User: The target is shikimate kinase from Bacteroidota: MKSIYITGMSGTGKSSVIQHLNEKGFTAIDTDYGDWKEFSLSDGTPEWLLNEEKVKKLLSKPLASPVFIAGCCSNQVNLYPFFDHILLLSTSLETILERVLTRTSNPYGQLAHERDEIIRNFKNIQPLLQEGADFEFNTEVMTVEEIAALLEQLAIK

The starting nanobody, numbered sequentially like the target, is: DVQLVESGGGLVQPGGSLRLSCAASGFTFSTRSVGWFRQAPGKEREFIGAILGGVDITFYAVSEKGRFTISRDNSKNTLYLQMNSLRPEDTAVYYCAADRRPGPRLFYDAYWGQGTLVTVSS

Predicted complex (target, then binder):
């Protein structure tokens, strides 16, 4: 059984995919919740980082069933070697901005300065995510159900 | 120069079948994800399904009810859409697409064909 890291910018559907996988009975972790991140003041800049040791410990044992972990943190590249696949959820910047205005699950992006931050992060970070990913799925093309079904296939193969 | 050219559209009666082709040139066909979309008059473009590059997995939209089959022939650089049990609601311009990048990437940045019209009417 395989482990898959699911990454992508805010507004690409990571939480929805994780929720769908959980409802189907899979081990699926959204690192925006629980104790999967730790606070850091690297270079005096506050940010949340993945707890690398906790993730490594989870993945250090033979997997009896698929494991899915979703996040988007600056230190995630350090964990890539421990996953079988790195999957990027992507969409256009226009669609990200539209989704953050209309969603109810996460209020981030409703304020003008937050939208400016989303735009800046998209331009700076999206190419790095694309470089590091094994798979890239456009969420304008695929539904949550379709993405989850394909993730299941990849985790068993 | 990259080209994707769809063909095989036309007028067909309800319950009939059509096979669409998309001939590709100007890029390495076999390594890229390729797929089909359609756009009915007054509606947004709708995803039908795709073959992922590099891993050769075929995937269909959830709304697809098993009437359509996607395949490709890498020796001919051609993508196919077999459409069965056609209904008036299938009337649309059908487009093929290929991701500009090799590997299993679904259409973040794609080449698009010009489209072929399918009309389903009695």
């Amino acid at each position: 059984m395989k482990s898959i890291y699911i990454t992508g910018m805010s507004g690409t559907g990571k939480s929805s995919v994780i929720q769908h996988l959980n409802e189907k009975g899979f081990t699926a972790i959204d690192t925006d919740y629980g104790d999967w991140k730790e606070f850091s003041l690297s270079d005096g800049t506050p940010e949340w980082l993945l707890n690398e040791e906790k993730v490594k410990k989870l993945l250090s044992k033979p997997l009896a069933s698929p494991v899915f972990i979703a996040g988007c943190c600056s230190n995630q590249v350090n964990l890539y070697p421990f996953f079988d696949h790195i999957l990027l959820l992507s969409t256009s910047l226009e669609t990200i901005l539209e989704r953050v205005l209309t969603r109810t699950s996460n209020p981030y992006g409703q304020l003008a300065h937050e939208r400016d931050e989303i735009i800046r992060n998209f331009k700076n970070i999206q190419p790095l995510l694309q470089e590091g990913a094994d798979f890239e799925f456009n969420t304008e093309v695929m539904t949550v159900e379709e993405i989850a079904a394909l993730l299941e296939q990849l985790a068993i193969k | 120069d990259v080209q994707l050219v769809e063909s095989g559209g036309g007028l067909v009666q309800p319950g009939g079948s059509l096979r669409l082709s998309c001939a590709a040139s100007g890029f390495t066909f076999s390594t890229r994800s390729v797929g089909w979309f359609r756009q009915a008059p007054g509606k947004e473009r709708e995803f039908i399904g795709a073959i992922l590059g590099g891993v050769d997995i075929t995937f269909y939209a959830v709304s697809e009810k098993g009437r359509f089959t996607i395949s490709r022939d890498n020796s001919k650089n051609t993508l196919y859409l077999q459409m069965n049990s056609l209904r008036p609601e299938d009337t649309a311009v059908y487009y093929c697409a290929a991701d500009r990048r090799p590997g299993p990437r679904l259409f973040y940045d794609a080449y698009w064909g010009q489209g072929t019209l399918v009309t389903v009417s009695s």

All structures here are computed, so every effect on binding is a prediction rather than a measurement.

How do the binder edits P104V, F107L and Y108F alter the predicted interaction?

Advisor: It is greatly diminished. In the starting CDR3, P104 rests on target F135 and makes a backbone hydrogen bond to E136, F107 touches target V141 and bonds through its backbone to N138, and Y108 lies against target S90, T91 and E136. The variant has no reliable pose, and no single edit can be blamed. The starting design remains the reference, on which further edits are made.

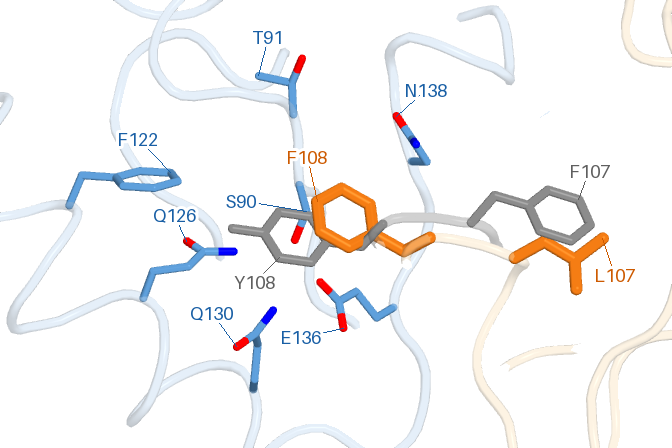
Binder edits Y108F and F107L, with old side chains gray and new ones orange, near target S90, T91, E136 and N138 in blue. Dashes in these pictures mark polar contacts in a single prediction; some don't hold up in repeat predictions, and the text doesn't count them.

User: True or false: L106H is predicted to bind less tightly than the reference.

Advisor: True, far less tightly. In CDR3, L106 pairs its backbone with target E136 and N138 while its side chain nestles against F137 and M142. Histidine yields no dependable pose, probably because a polar ring suits that greasy patch poorly.

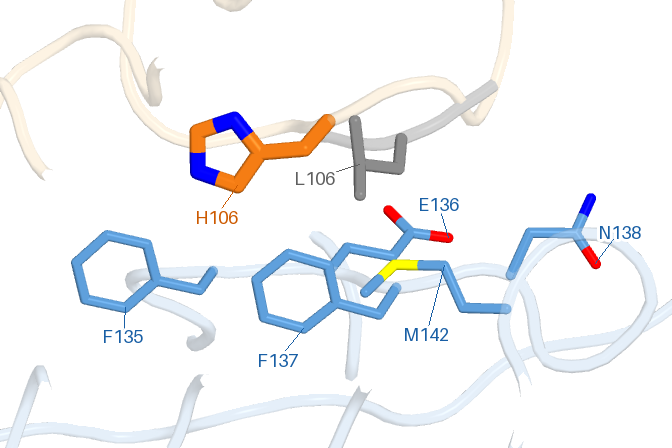
Binder edit L106H beside target E136, F137, N138 and M142.

User: Would F59Y, R105W and F107Q strengthen the modelled grip?

Advisor: No, they weaken it sharply. In the reference, F59 of CDR2 covers target M142 and L150, and R105 of CDR3 hydrogen-bonds to the backbone of target A133. The edits remove that arginine and make two hydrophobic contacts more polar, but the variant cannot be placed with confidence, so the cause stays open.

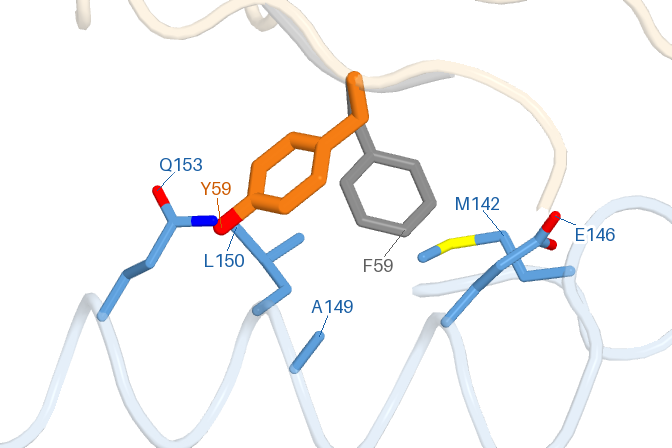
Binder edit F59Y, laid onto the earlier design's pose, near target M142, E146 and L150.

User: What do V55F, I57L and F59V do to the interaction?

Advisor: They are predicted to enhance it, and this variant becomes the reference. All lie in CDR2. V55 only grazes target F135, whereas F55 settles against F135 and L154. I57 skims target L150, Q153 and L154, whereas L57 sits firmly on L154. V59 gives up the phenylalanine's packing and just brushes target M142. Better coverage of the hydrophobic patch at target F135 and L154 plausibly outweighs that loss, though no edit is isolated.

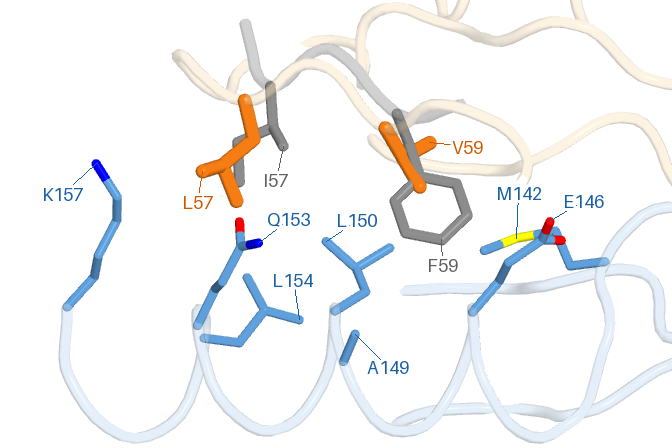
Binder edits F59V and I57L near target M142, L150, Q153 and L154.

User: True or false: F55W, R105E and L106N together loosen predicted binding.

Advisor: True, by a wide margin, and no credible pose emerges. In this reference, binder R105 also forms a salt bridge with target E136, which glutamate would be likely to repel. Asparagine removes the leucine that meets target F137 and M142, and tryptophan adds bulk at target F135 and L154. Any of these could contribute.

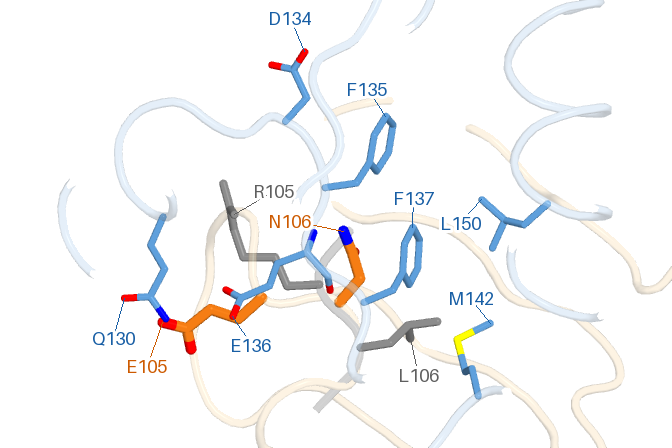
Binder edits L106N and R105E near target E136, F137 and M142.

User: Would L57V, R105Y and F107Q give a firmer hold?

Advisor: No, the computed hold is much weaker. Valine shortens the side chain that reaches target L154, tyrosine cannot keep the salt bridge to target E136, and glutamine replaces an aromatic ring in CDR3. Without a trustworthy pose, these remain possible causes only.

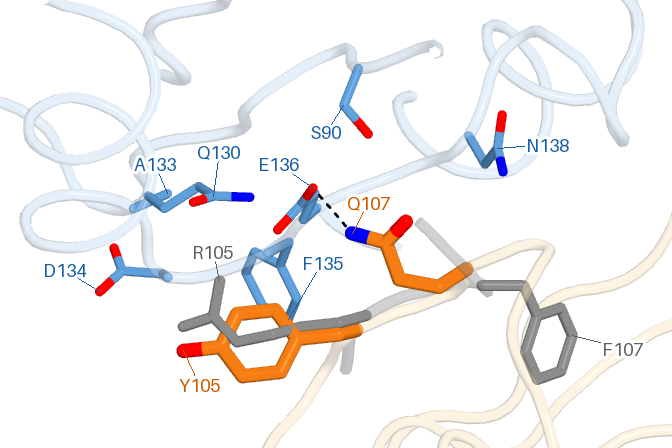
Binder edits R105Y and F107Q near target A133, E136 and N138.

User: State how L57Q, R101Y and Y108H alter the interaction.

Advisor: The predicted interaction is severely diminished, with no settled pose. Glutamine puts a polar group where binder L57 meets target L154. In CDR3, R101Y removes a charge that pairs with target E136, and Y108H changes the ring lying on target S90 and E136. Their effects cannot be separated here.

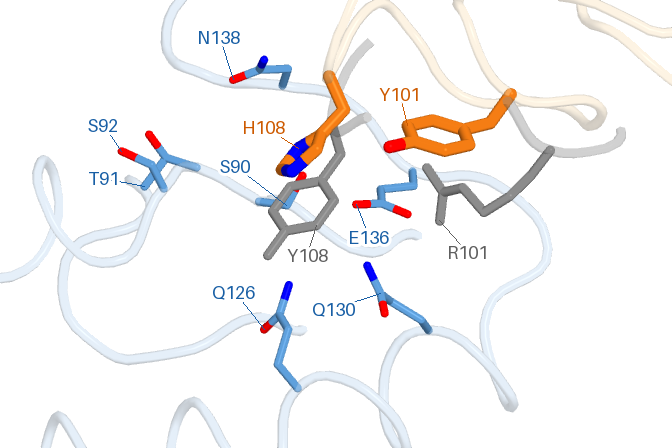
Binder edits Y108H and R101Y near target S90, T91 and E136.

User: True or false: P104I alone is expected to bind less tightly than the reference.

Advisor: True, much less tightly, and its placement is uncertain. Isoleucine is hydrophobic enough to suit target F135, so greasiness seems insufficient. Proline also restricts the backbone, which may hold CDR3 in shape for its hydrogen bond to target E136.

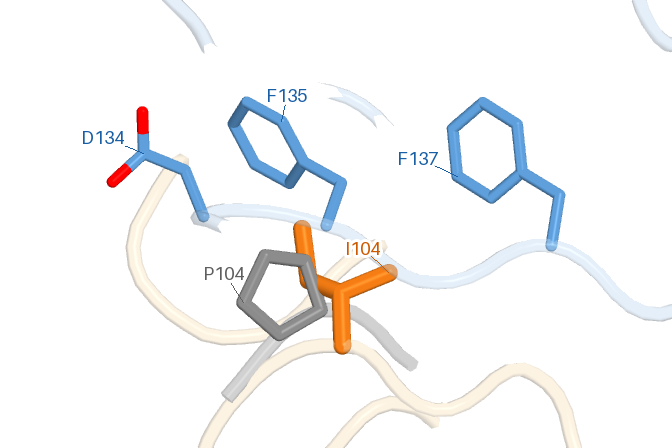
Binder edit P104I beside target D134, F135 and F137.

User: Would P104L, L106F and Y108R strengthen the grip?

Advisor: No, the modelled grip is far weaker. CDR3 loses its proline at target F135, carries a bulkier side chain where leucine fits target F137 and M142, and trades the ring at target S90 for a flexible, charged chain. No reliable pose shows which matters most.

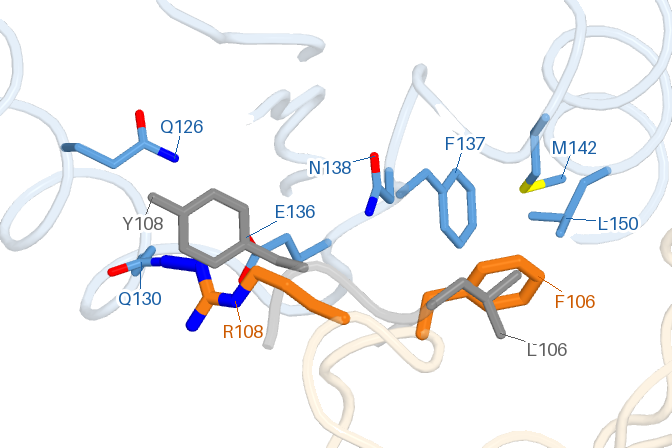
Binder edits L106F and Y108R near target E136, F137, N138 and M142.

User: How does L57W change the interaction?

Advisor: The predicted interaction is enhanced, and W57 is carried into the new reference. Leucine at this CDR2 position rests on target L154 alone, while tryptophan spans F135, L154 and K157. Its broad ring probably suits both the hydrophobic patch and the lysine's hydrocarbon stem.

Contacts also shift elsewhere. In the binder's framework, R45 gains target V141, F47 leaves V141 and makes a backbone hydrogen bond to target E146, and E46 comes near that same glutamate, a possible repulsion. Binder L52 and V62 lose touch with target L150 and E145, respectively. The gain may therefore not be wholly local.

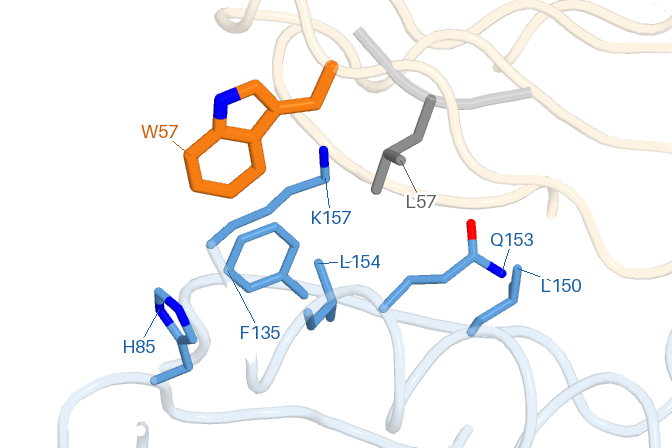
Binder edit L57W beside target F135, L154 and K157.

User: True or false: F107H lowers predicted affinity relative to this reference.

Advisor: True, and steeply, leaving no convincing pose. In this reference, binder F107 engages target N138 through its backbone, a bond histidine could also make, so the contacts do not explain the drop.

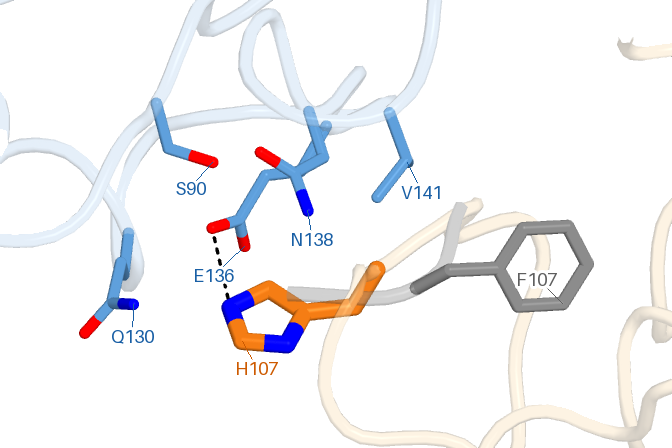
Binder edit F107H near target E136, N138 and V141.

User: Would Y108N tighten the binder's hold?

Advisor: No, predicted binding stays roughly where it is, and the reference keeps Y108. Tyrosine lies against target S90, T91 and E136, while asparagine keeps the E136 contact and hydrogen-bonds to S90. That bond may offset losses elsewhere: binder R45 leaves target V141, R101 loses its salt bridge to target E136, and R105 loses its bond to the backbone of target Q130.

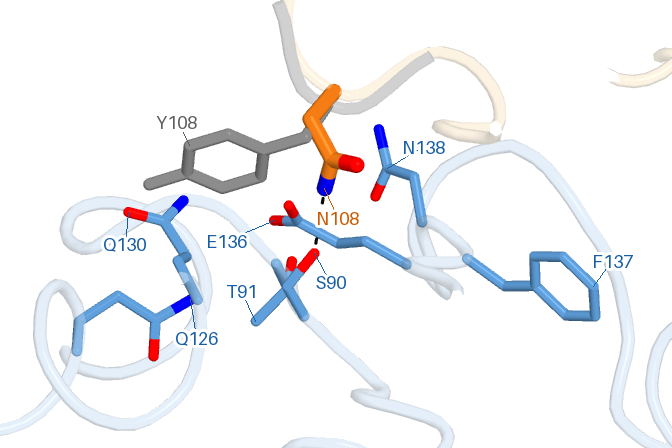
Binder edit Y108N beside target S90, T91 and E136.

User: What effect do L52V, V59I and R101Y have on the interaction?

Advisor: The computed interaction is greatly diminished. In the reference CDR2, L52 touches target F135, and V59 now sits against target L150 and Q153. The edits reshape both side chains and remove the arginine that pairs with target E136. The variant has no dependable pose, so the loss cannot be pinned on one change.

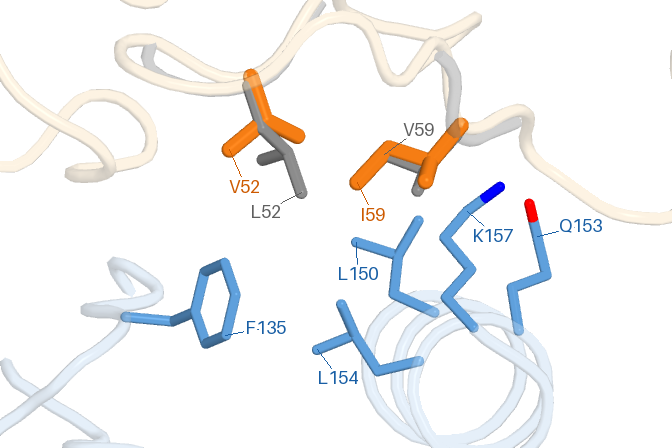
Binder edits V59I and L52V near target F135, L150 and Q153.

User: True or false: Y108W is modelled to bind less tightly than the reference.

Advisor: True, it binds less tightly in the prediction. Tryptophan loses the tyrosine's contacts with target S90, T91 and E136 and only grazes N138. Binder R105 also loses its bonds to the backbone of target Q130 and A133, and binder R45 leaves target V141. Since asparagine is tolerated here, the larger ring may simply fit this polar site badly.

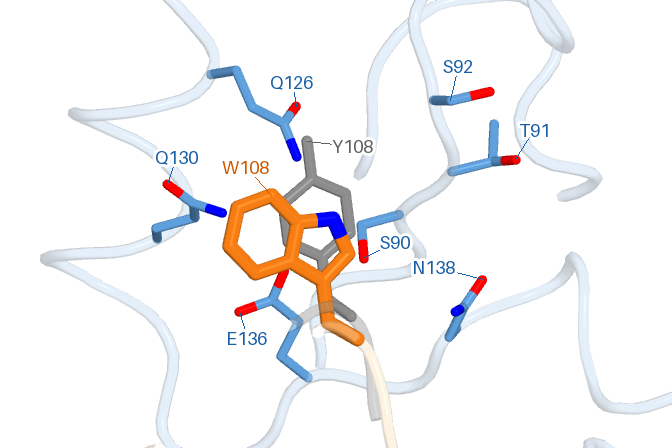
Binder edit Y108W near target S90, T91, E136 and N138.

User: Would W57I improve the grip?

Advisor: No, it weakens the predicted grip. Isoleucine keeps target K157 but no longer reaches F135 or L154, which suggests it is too small to span the patch. The framework contacts with target V141 and E146 that accompany L57W disappear, and binder V62 returns to target E145.

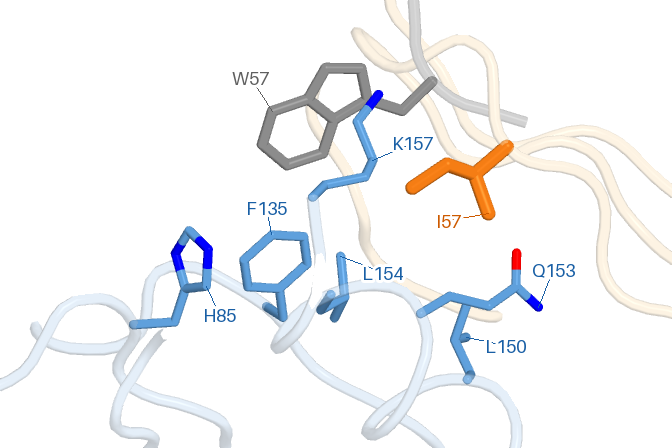
Binder edit W57I beside target F135, L154 and K157.

User: State how W57Y alters the interaction.

Advisor: It is predicted to be greatly diminished. Tyrosine keeps target K157 but moves from F135 and L154 to L150 and Q153, hydrogen-bonding to the latter. Binder F47 loses its contacts with target E146, and binder R45 leaves target V141. Apparently an aromatic ring and a new hydrogen bond cannot replace tryptophan's hydrophobic coverage.

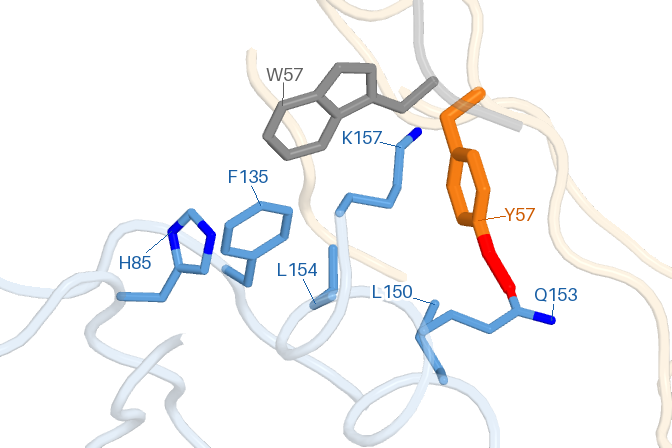
Binder edit W57Y near target F135, L150, Q153, L154 and K157.

User: True or false: P104M is expected to bind less tightly than the reference.

Advisor: True, far less tightly. Methionine keeps both the contact with target F135 and the backbone bond to E136, so its own contacts do not explain the loss. Elsewhere, binder R105 loses its bond to target A133, binder Y108 leaves target T91, and binder R45 leaves target V141. As with P104I, this suggests that proline shapes the loop for its neighbours.

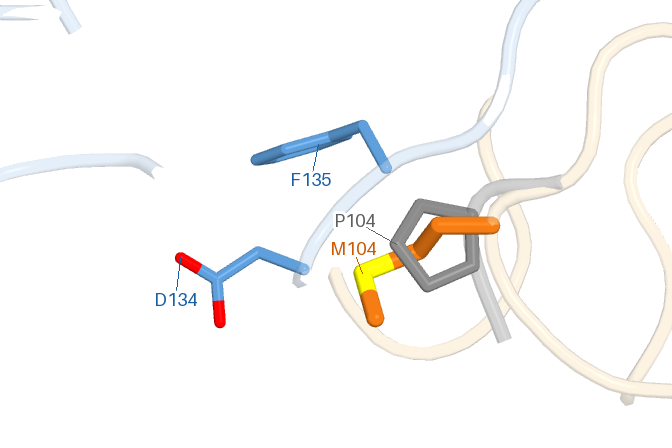
Binder edit P104M beside target D134 and F135.

User: Would P104V, L106F and Y108H strengthen binding?

Advisor: No, predicted binding is far weaker, with no reliable pose. The edits alter both CDR3 residues that pair with the target backbone at E136 and N138, plus the ring at target S90 and T91. Losing proline may be enough, judging by the single edits at that position, but this variant does not isolate it.

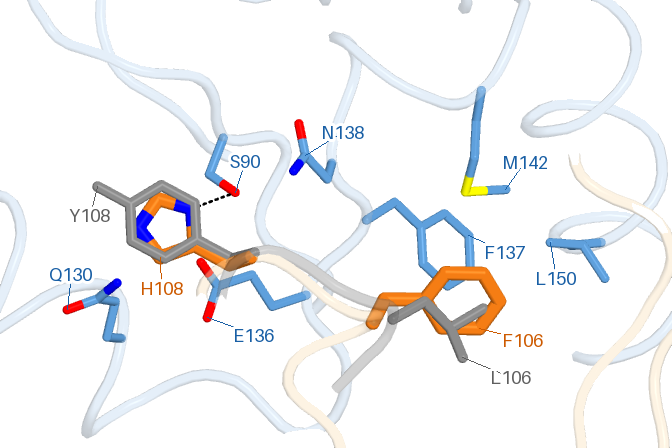
Binder edits Y108H and L106F near target S90, E136, F137 and M142.

User: Which design comes out best overall?

Advisor: The one carrying V55F, I57W (by way of leucine) and F59V, with CDR3 unchanged. It is predicted to bind far better than the start, and its interface is modelled with confidence.

Its sequence is: DVQLVESGGGLVQPGGSLRLSCAASGFTFSTRSVGWFRQAPGKEREFIGAILGGFDWTVYAVSEKGRFTISRDNSKNTLYLQMNSLRPEDTAVYYCAADRRPGPRLFYDAYWGQGTLVTVSS

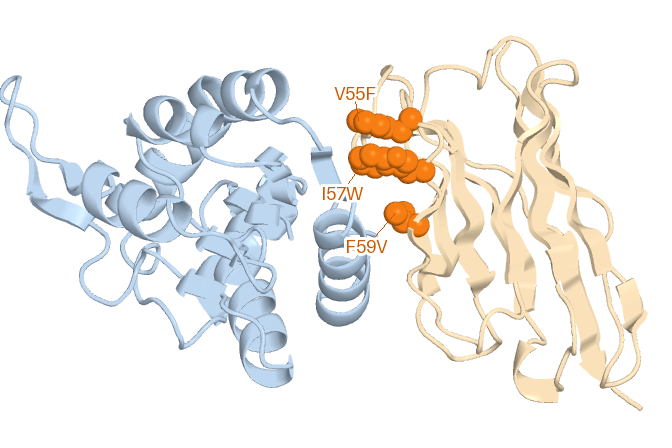
The whole final complex, with the target pale blue, the binder pale orange and side chains that differ from the start as orange spheres.

User: What does this target want from a binder?

Advisor: The predictions favor a CDR3 that pairs backbone to backbone with the target strand at E136 and N138. On the binder, that means proline at 104, leucine at 106 against target F137 and M142, and phenylalanine at 107. Position 108 accepts tyrosine or asparagine near target S90. Binder R101 and R105 complement target E136, though neither is edited alone, and the R101 salt bridge can be lost without a clear predicted cost.

In CDR2, they favor broad hydrophobic coverage of target F135 and L154. Tryptophan at binder position 57 has the clearest support, while F55 and V59 are supported only as part of a group.

They disfavor replacing binder P104 even with another hydrophobic residue, histidine at 106 or 107, tryptophan at 108, and trading W57 for a smaller side chain, even one that gains a hydrogen bond.